The target is a DUF4143 domain-containing protein from Cyanobacteria bacterium K_Offshore_surface_m2_239.

Target sequence: MDVVIEAGGKLLPIAIKASASPRLADCAHLRTFRADYGSQARASLLLHIGTTMEWLTADVLAVPWWRVL

Starting minibinder: SPEIRKMFKDELGITSFTPLEFIEALLKPYLGGSVDIILSDGKKVRVRQINSSDGLARDFYRTSLEMREEFKKNDPEAYERFKKLFDEVEKKYQ

Backbone model:
């Protein structure tokens, strides 16, 4: 599931996965979205139900979703 | 979480996004497709779904049930503040 947050002409795509082990393949939708929008969307979030925080690519940060609280 | 706050600051210029506003941003698009949220500092953000096929909606419903349970486990006090929103999403997608 994916949403995008827009503010001031900038975009932040966010994916949510019910997975404890985020993988590079889980980023495919986010990377396709960013390719379509270029410089308006420089990075994105993958929220997951695991415990790790890590960059899956140079432009996708995987974060446990409860860390937003 | 400083990591998420830094991402919002660096990518969107937003420093006042509260947990309630963030949960609304993630969940409300499934109730109405897009939502404008006025942050407590007066800044406006818009949130939209970018994948809205019927299969993704069903997958989100199943994911939201798991998120709800994990949210209850990890921060039950915060969960009680958001319970109505979770209930609304659940009603729509049952």
């Amino acid at each position: 599931m994916d949403v995008v947050i827009e503010a001031g002409g900038k975009l932040l795509p966010i994916a949510i996965k019910a997975s404890a082990s985020p993988r590079l393949a889980d980023c495919a939708h986010l990377r396709t979205f960013r390719a379509d929008y270029g410089s308006q969307a420089r990075a994105s979030l993958l929220l997951h139900i695991g415990t790790t925080m890590e960059w899956l690519t140079a432009d996708v940060l995987a974060v446990p979703w409860w860390r937003v609280l | 979480s400083p990591e998420i706050r830094k991402m919002f600051k660096d990518e969107l210029g937003i420093t006042s996004f509260t947990p309630l506003e963030f949960i609304e941003a993630l969940l409300k698009p499934y109730l109405g497709g897009s939502v404008d949220i006025i942050l407590s500092d007066g800044k406006k953000v818009r949130v939209r779904q970018i994948n809205s096929s019927d299969g993704l909606a069903r997958d989100f419903y199943r994911t939201s049930l798991e998120m709800r349970e994990e949210f209850k486990k990890n921060d039950p006090e915060a969960y009680e503040r958001f319970k109505k929103l979770f209930d609304e999403v659940e009603k729509k997608y049952q």

Every structure and binding effect here is a computer prediction, not a measurement.

Trial 1. Binder Ile14 grazes target Ala7, binder Arg46 pairs backbones with target Glu6, and binder Phe71 rests on target Leu69. What does I14M/R46H/F71W do?

Result: A large predicted loss, so the starting design remains the current lead. The binder cannot be placed reliably, leaving no contacts to show which edit is responsible.

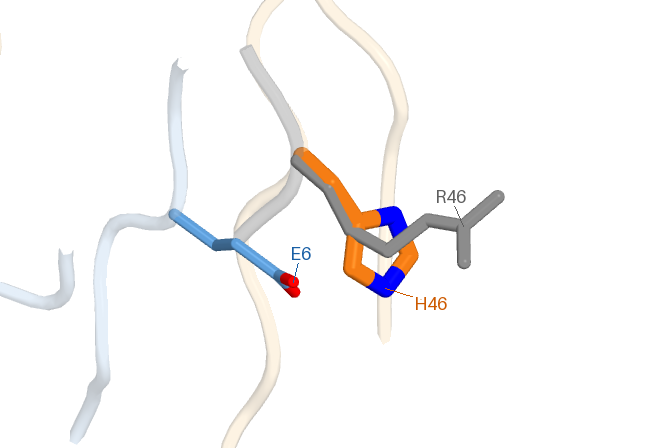
R46H beside target Glu6, with the old side chain gray, the new one orange and the target blue. Only one of the repeated predictions is pictured each time, with dashes for its possible hydrogen bonds; the text counts only contacts that most of the models share.

Trial 2. Binder Glu3 touches target Met53. In the binder's third helix, Arg62 has no steady partner and Thr63 meets target Ala18. How does E3I/R62L/T63M fare?

Result: It is a better predicted binder and becomes the current lead. Ile3 keeps target Met53, Leu62 picks up target Ala18, and Met63 reaches target Ile16, Leu47, His48, Ile49 and Trp65. Covering this largely nonpolar patch plausibly helps, though no edit is tested alone.

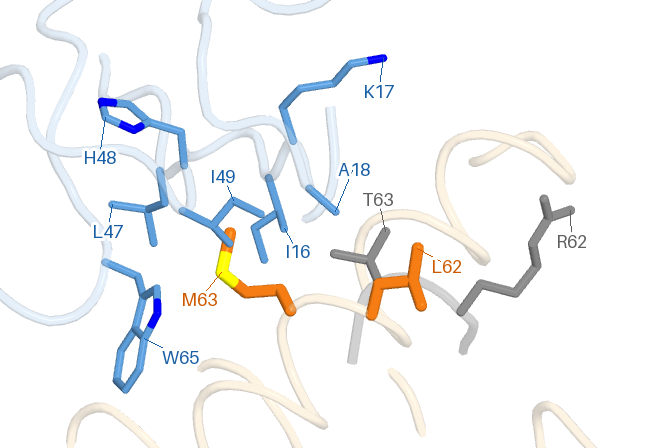
T63M/R62L near target Ile16, Ala18, Leu47 and Trp65.

Trial 3. Binder Asp59, in the third helix, forms a salt bridge with target Lys17 and hydrogen-bonds to the backbone of target Ala18. What follows from D59V?

Result: It is predicted to destabilize the complex greatly. Val59 lies against target Ile16 and Trp65, which apparently cannot compensate for the lost polar bonds.

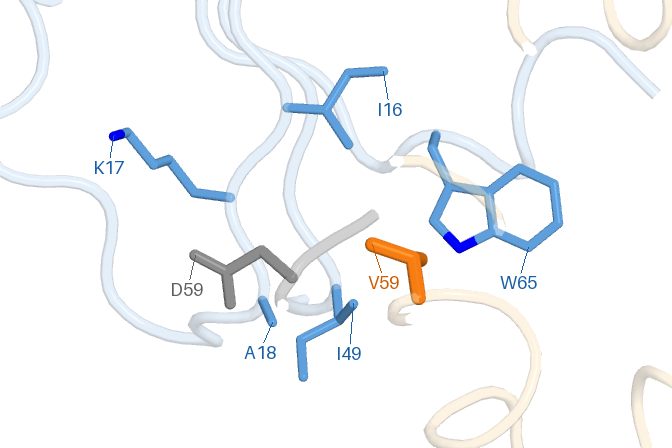
D59V near target Ile16, Lys17, Ala18 and Trp65, with the old binder superimposed on the new pose.

Trial 4. Binder Val47, on the second strand, sits against target Val3 and Ile5. What is the effect of V47L?

Result: The predicted effect is strongly negative. Leu47 keeps both partners, but packing on target Glu6 and Lys17 loosens elsewhere. The longer side chain may push the paired strands out of position.

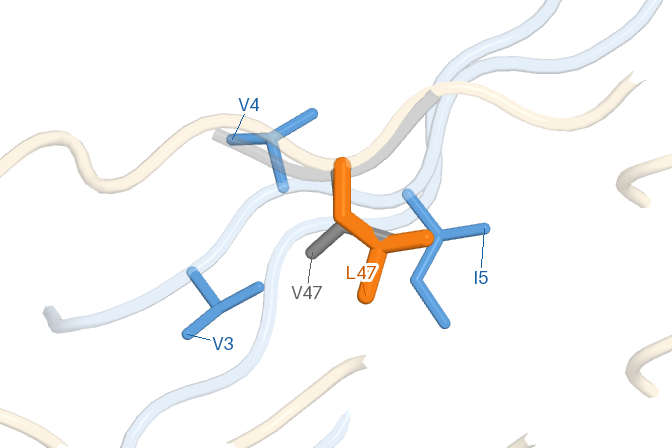
V47L beside target Val3, Val4 and Ile5.

Trial 5. In the binder's first helix, Met7 contacts target Leu12, Leu45, Trp55 and Leu61, and Glu11 contacts target Leu12 and Ala43. Binder Arg46 pairs with target Glu6. What about M7F/E11Q/R46K?

Result: A much poorer predicted binder. Phe7 adds target Ala43, Gln11 bonds to that residue's backbone, and Lys46 keeps the pairing. A rigid ring or a lost charge could be responsible, but the edits cannot be separated.

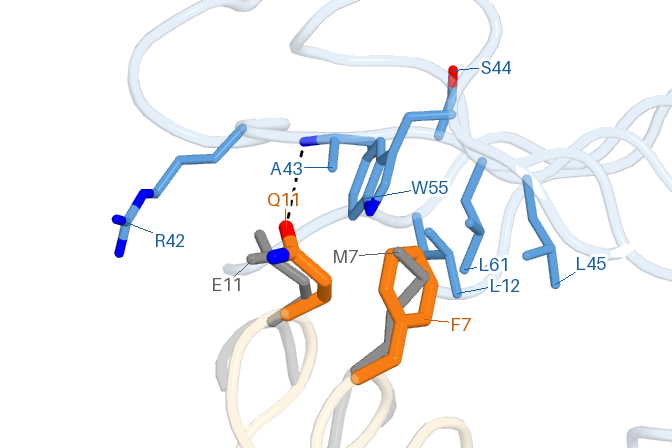
M7F/E11Q near target Leu12, Arg42, Ala43 and Trp55.

Trial 6. Binder Leu12 nestles among target Ile5, Ala7, Lys10, Leu11 and Leu12. Binder Phe22 meets target Leu47 and Val68, and binder Met67 meets target Trp65. How does L12W/F22Y/M67Y compare?

Result: A large predicted loss, with no dependable bound arrangement. Each edit adds bulk at the interface, so crowding is a reasonable guess.

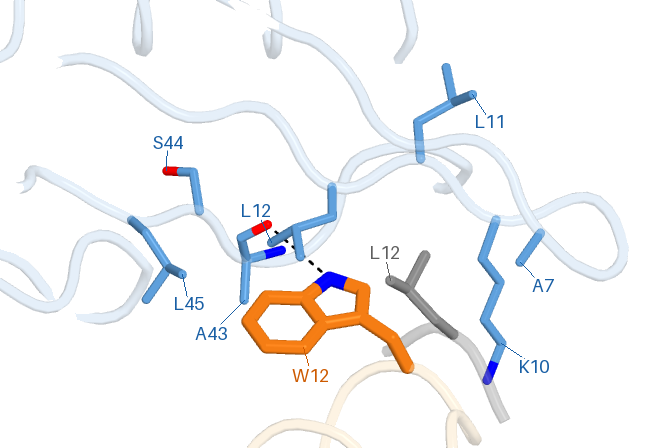
L12W among target Ala7, Lys10, Leu11 and Leu12.

Trial 7. Binder Leu26, in the second helix, lightly brushes target Val3 and Leu47. What happens with L26H?

Result: It is predicted to destabilize the complex severely. His26 contacts target Ile16, and its polar ring probably suits these hydrophobic surroundings poorly.

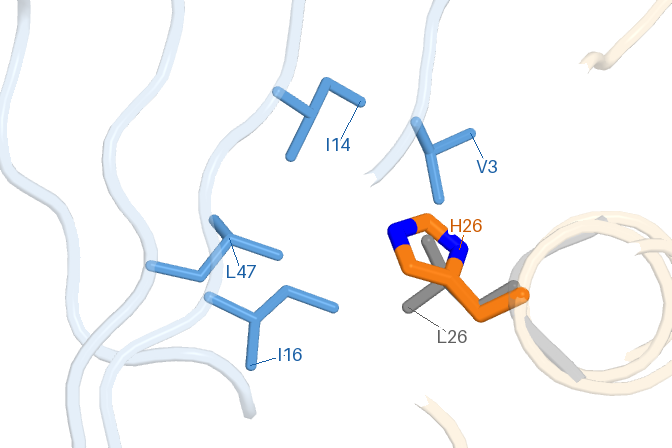
L26H near target Val3, Ile14, Ile16 and Leu47.

Trial 8. Binder Glu70, in the third helix, leans on target Trp65. What does E70Y do?

Result: A predicted gain, carried into the current lead. Tyr70 touches target Trp65 and Leu69, and an aromatic ring likely covers them better than a carboxylate.

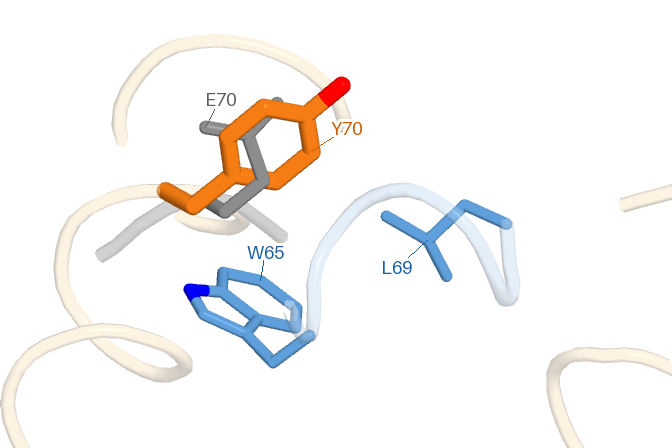
E70Y beside target Trp65 and Leu69.

Trial 9. Binder Phe17, in a loop, only skims target Ile5. How does F17L fare?

Result: Predicted binding is about the same, and the edit is not kept. Leu17 has no lasting contact, suggesting that the ring contributes little.

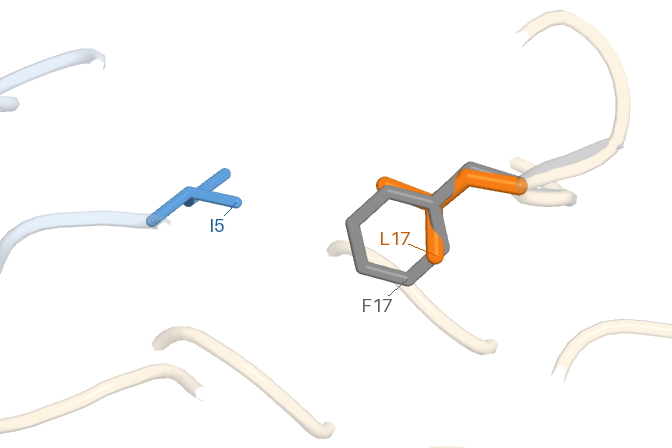
F17L near target Ile5.

Trial 10. Binder Ile23 touches target Trp65 and Leu69, binder Pro29 touches target Val3, and binder Met63 covers the patch around target Leu47. What comes of I23L/P29V/M63D?

Result: A poorer predicted binder. Leu23 retains only target Leu69, Val29 meets target Met1, and Asp63 reaches just target Ile16 and Ala18. A short, charged residue on a nonpolar patch is the likeliest cause, though it is not isolated.

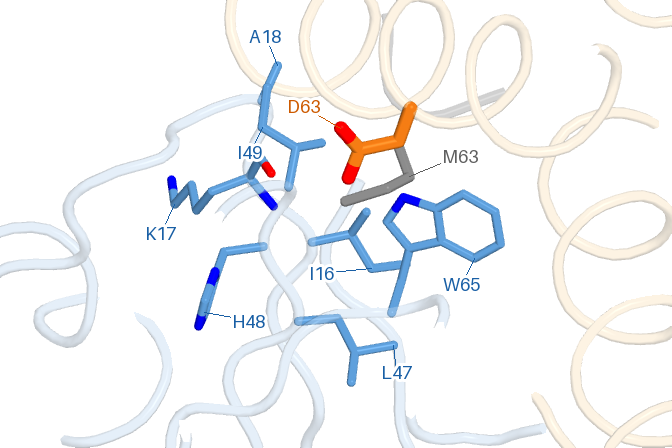
M63D near target Ile16, Ala18, Leu47 and Trp65.

Trial 11. Binder Pro19, in the second helix, rests on target Leu69. What is the effect of P19Q?

Result: The predicted effect is neutral, and the current lead stands. Gln19 hydrogen-bonds to the backbone of target Trp66, perhaps an even trade for the lost packing.

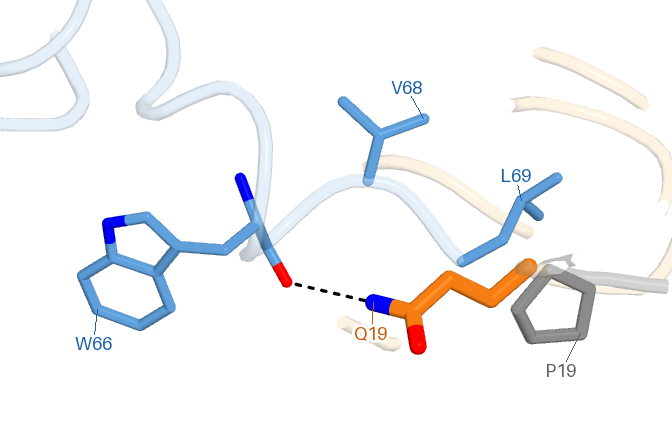
P19Q near target Trp66, Val68 and Leu69.

Trial 12. Binder Leu12, in the first helix, sits among target Ile5, Ala7 and Lys10 through Leu12. What about L12M?

Result: No clear predicted change, so leucine stays. Met12 keeps those partners and adds target Glu6, suggesting that a flexible nonpolar chain of similar size serves equally well.

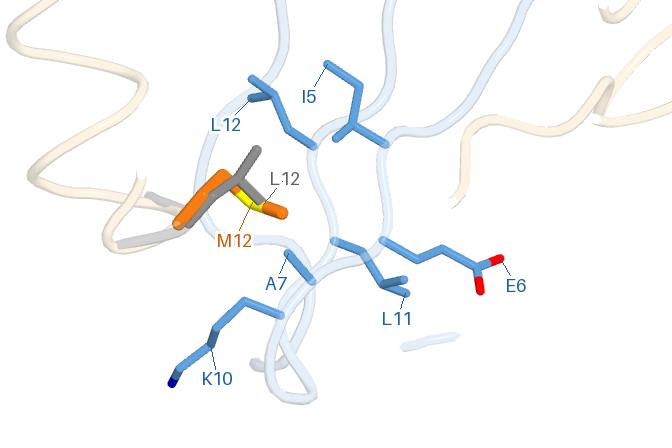
L12M among target Ile5, Glu6, Ala7 and Leu12.

Trial 13. Binder Glu66, in the third helix, contacts target Ile49. How does E66D compare?

Result: It is a comparable predicted binder and is not adopted. Asp66 keeps that contact and hydrogen-bonds to target Trp65, a bond that may merely replace one with water.

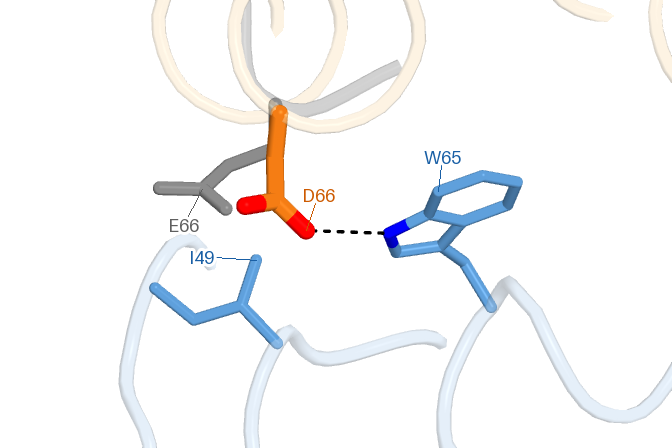
E66D beside target Ile49 and Trp65.

Trial 14. Binder Arg46 and Arg48 pair backbones with target Glu6 and Val4, respectively. Arg48 also lies against both and forms a salt bridge with target Glu6, while binder Met67 touches target Trp65. What does R46S/R48K/M67A do?

Result: The predicted effect is strongly negative. Backbone pairing survives and Ala67 still touches target Trp65, but Lys48 lacks arginine's packing and salt bridge. Either the strand edits or thinner coverage of the tryptophan could explain the loss.

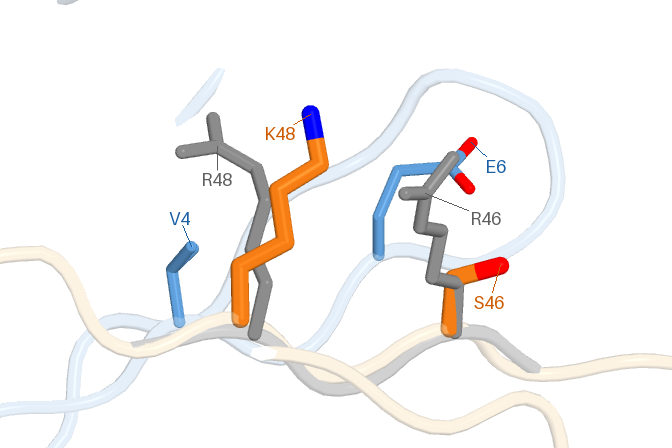
R46S/R48K beside target Val4 and Glu6.

Trial 15. Binder Pro29, in the second helix, touches target Val3. How does P29V fare alone?

Result: It is predicted to stabilize the complex and joins the current lead. Val29 contacts target Met1, and replacing proline may also relax the helix. This points to I23L or M63D as the problem in trial 10.

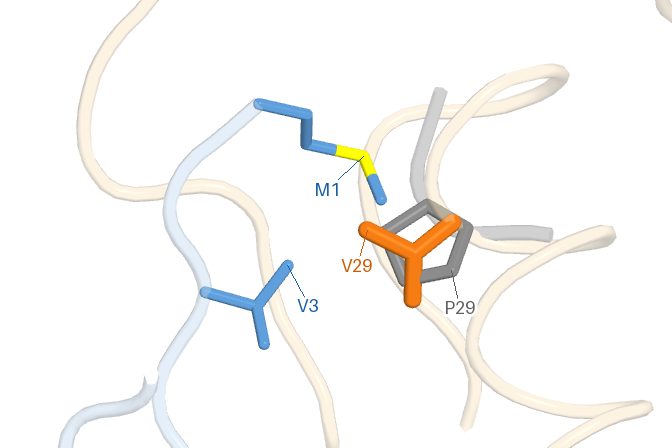
P29V near target Met1 and Val3.

Trial 16. Binder Ile4, in the first helix, meets target Val68. What follows from I4M?

Result: Neither a predicted gain nor a loss, so isoleucine stays. Met4 also reaches target Leu45, but either nonpolar chain seems adequate.

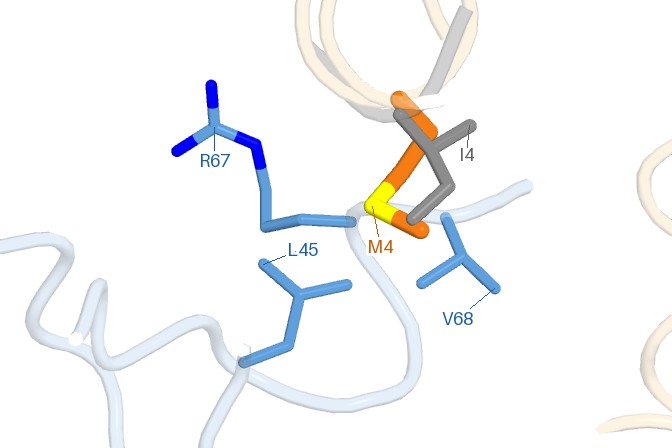
I4M near target Leu45, Arg67 and Val68.

Trial 17. Binder Pro19 now touches target Val68 and Leu69, while binder Arg46 and Arg48 lie along target Glu6 and Val4. What does P19Q/R46S/R48K do?

Result: Predicted binding is about unchanged, and the current lead stands. Gln19 bonds to the backbone of target Trp66, and the strands stay paired without the salt bridge. The arginines therefore seem dispensable, implicating M67A in trial 14, although the backgrounds differ.

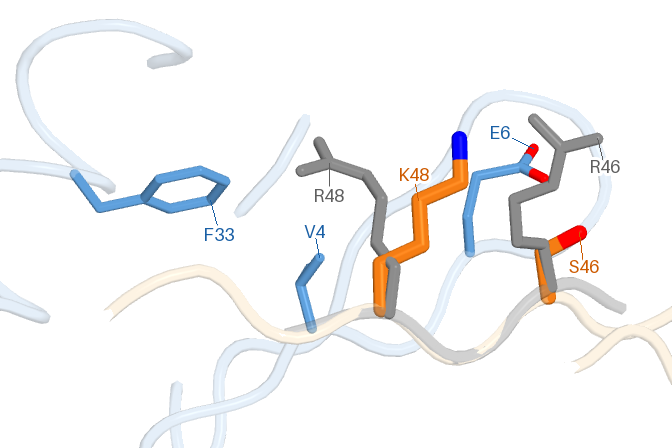
R46S/R48K near target Val4, Glu6 and Phe33.

The best design overall carries E3I/P29V/R62L/T63M/E70Y and is a far better predicted binder than the start.

Final sequence: SPIIRKMFKDELGITSFTPLEFIEALLKVYLGGSVDIILSDGKKVRVRQINSSDGLARDFYLMSLEMREYFKKNDPEAYERFKKLFDEVEKKYQ

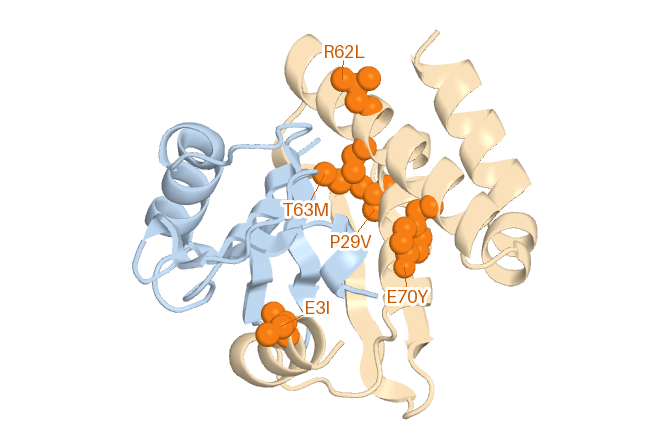
The final complex, with the target pale blue, the binder pale orange and side chains that differ from the start as orange spheres.

The predictions favor a binder that pairs a strand with target Asp2, Val4 and Glu6 and covers the nearby nonpolar surface with helices. On that binder strand, position 47 prefers compact valine to leucine, while 46 and 48 appear to work mainly through their backbones.

In the binder's third helix, they favor Met63 on the patch around target Ile16 and Leu47, Tyr70 over target Trp65 and Leu69, and probably methionine at 67. Binder Asp59 is the polar residue to keep, matched to target Lys17 and Ala18. Elsewhere on the binder, the favored choices are valine at 29, leucine at 26, and leucine or methionine at 12. Ile3 and Leu62 share their support with Met63, having been tested only together with it.

Binder positions 4, 17, 19 and 66 tolerate the substitutions tried. The predictions argue against polar side chains at 26 and probably 63, against a nonpolar replacement for Asp59 and, less certainly, against larger aromatics at sites that are already filled.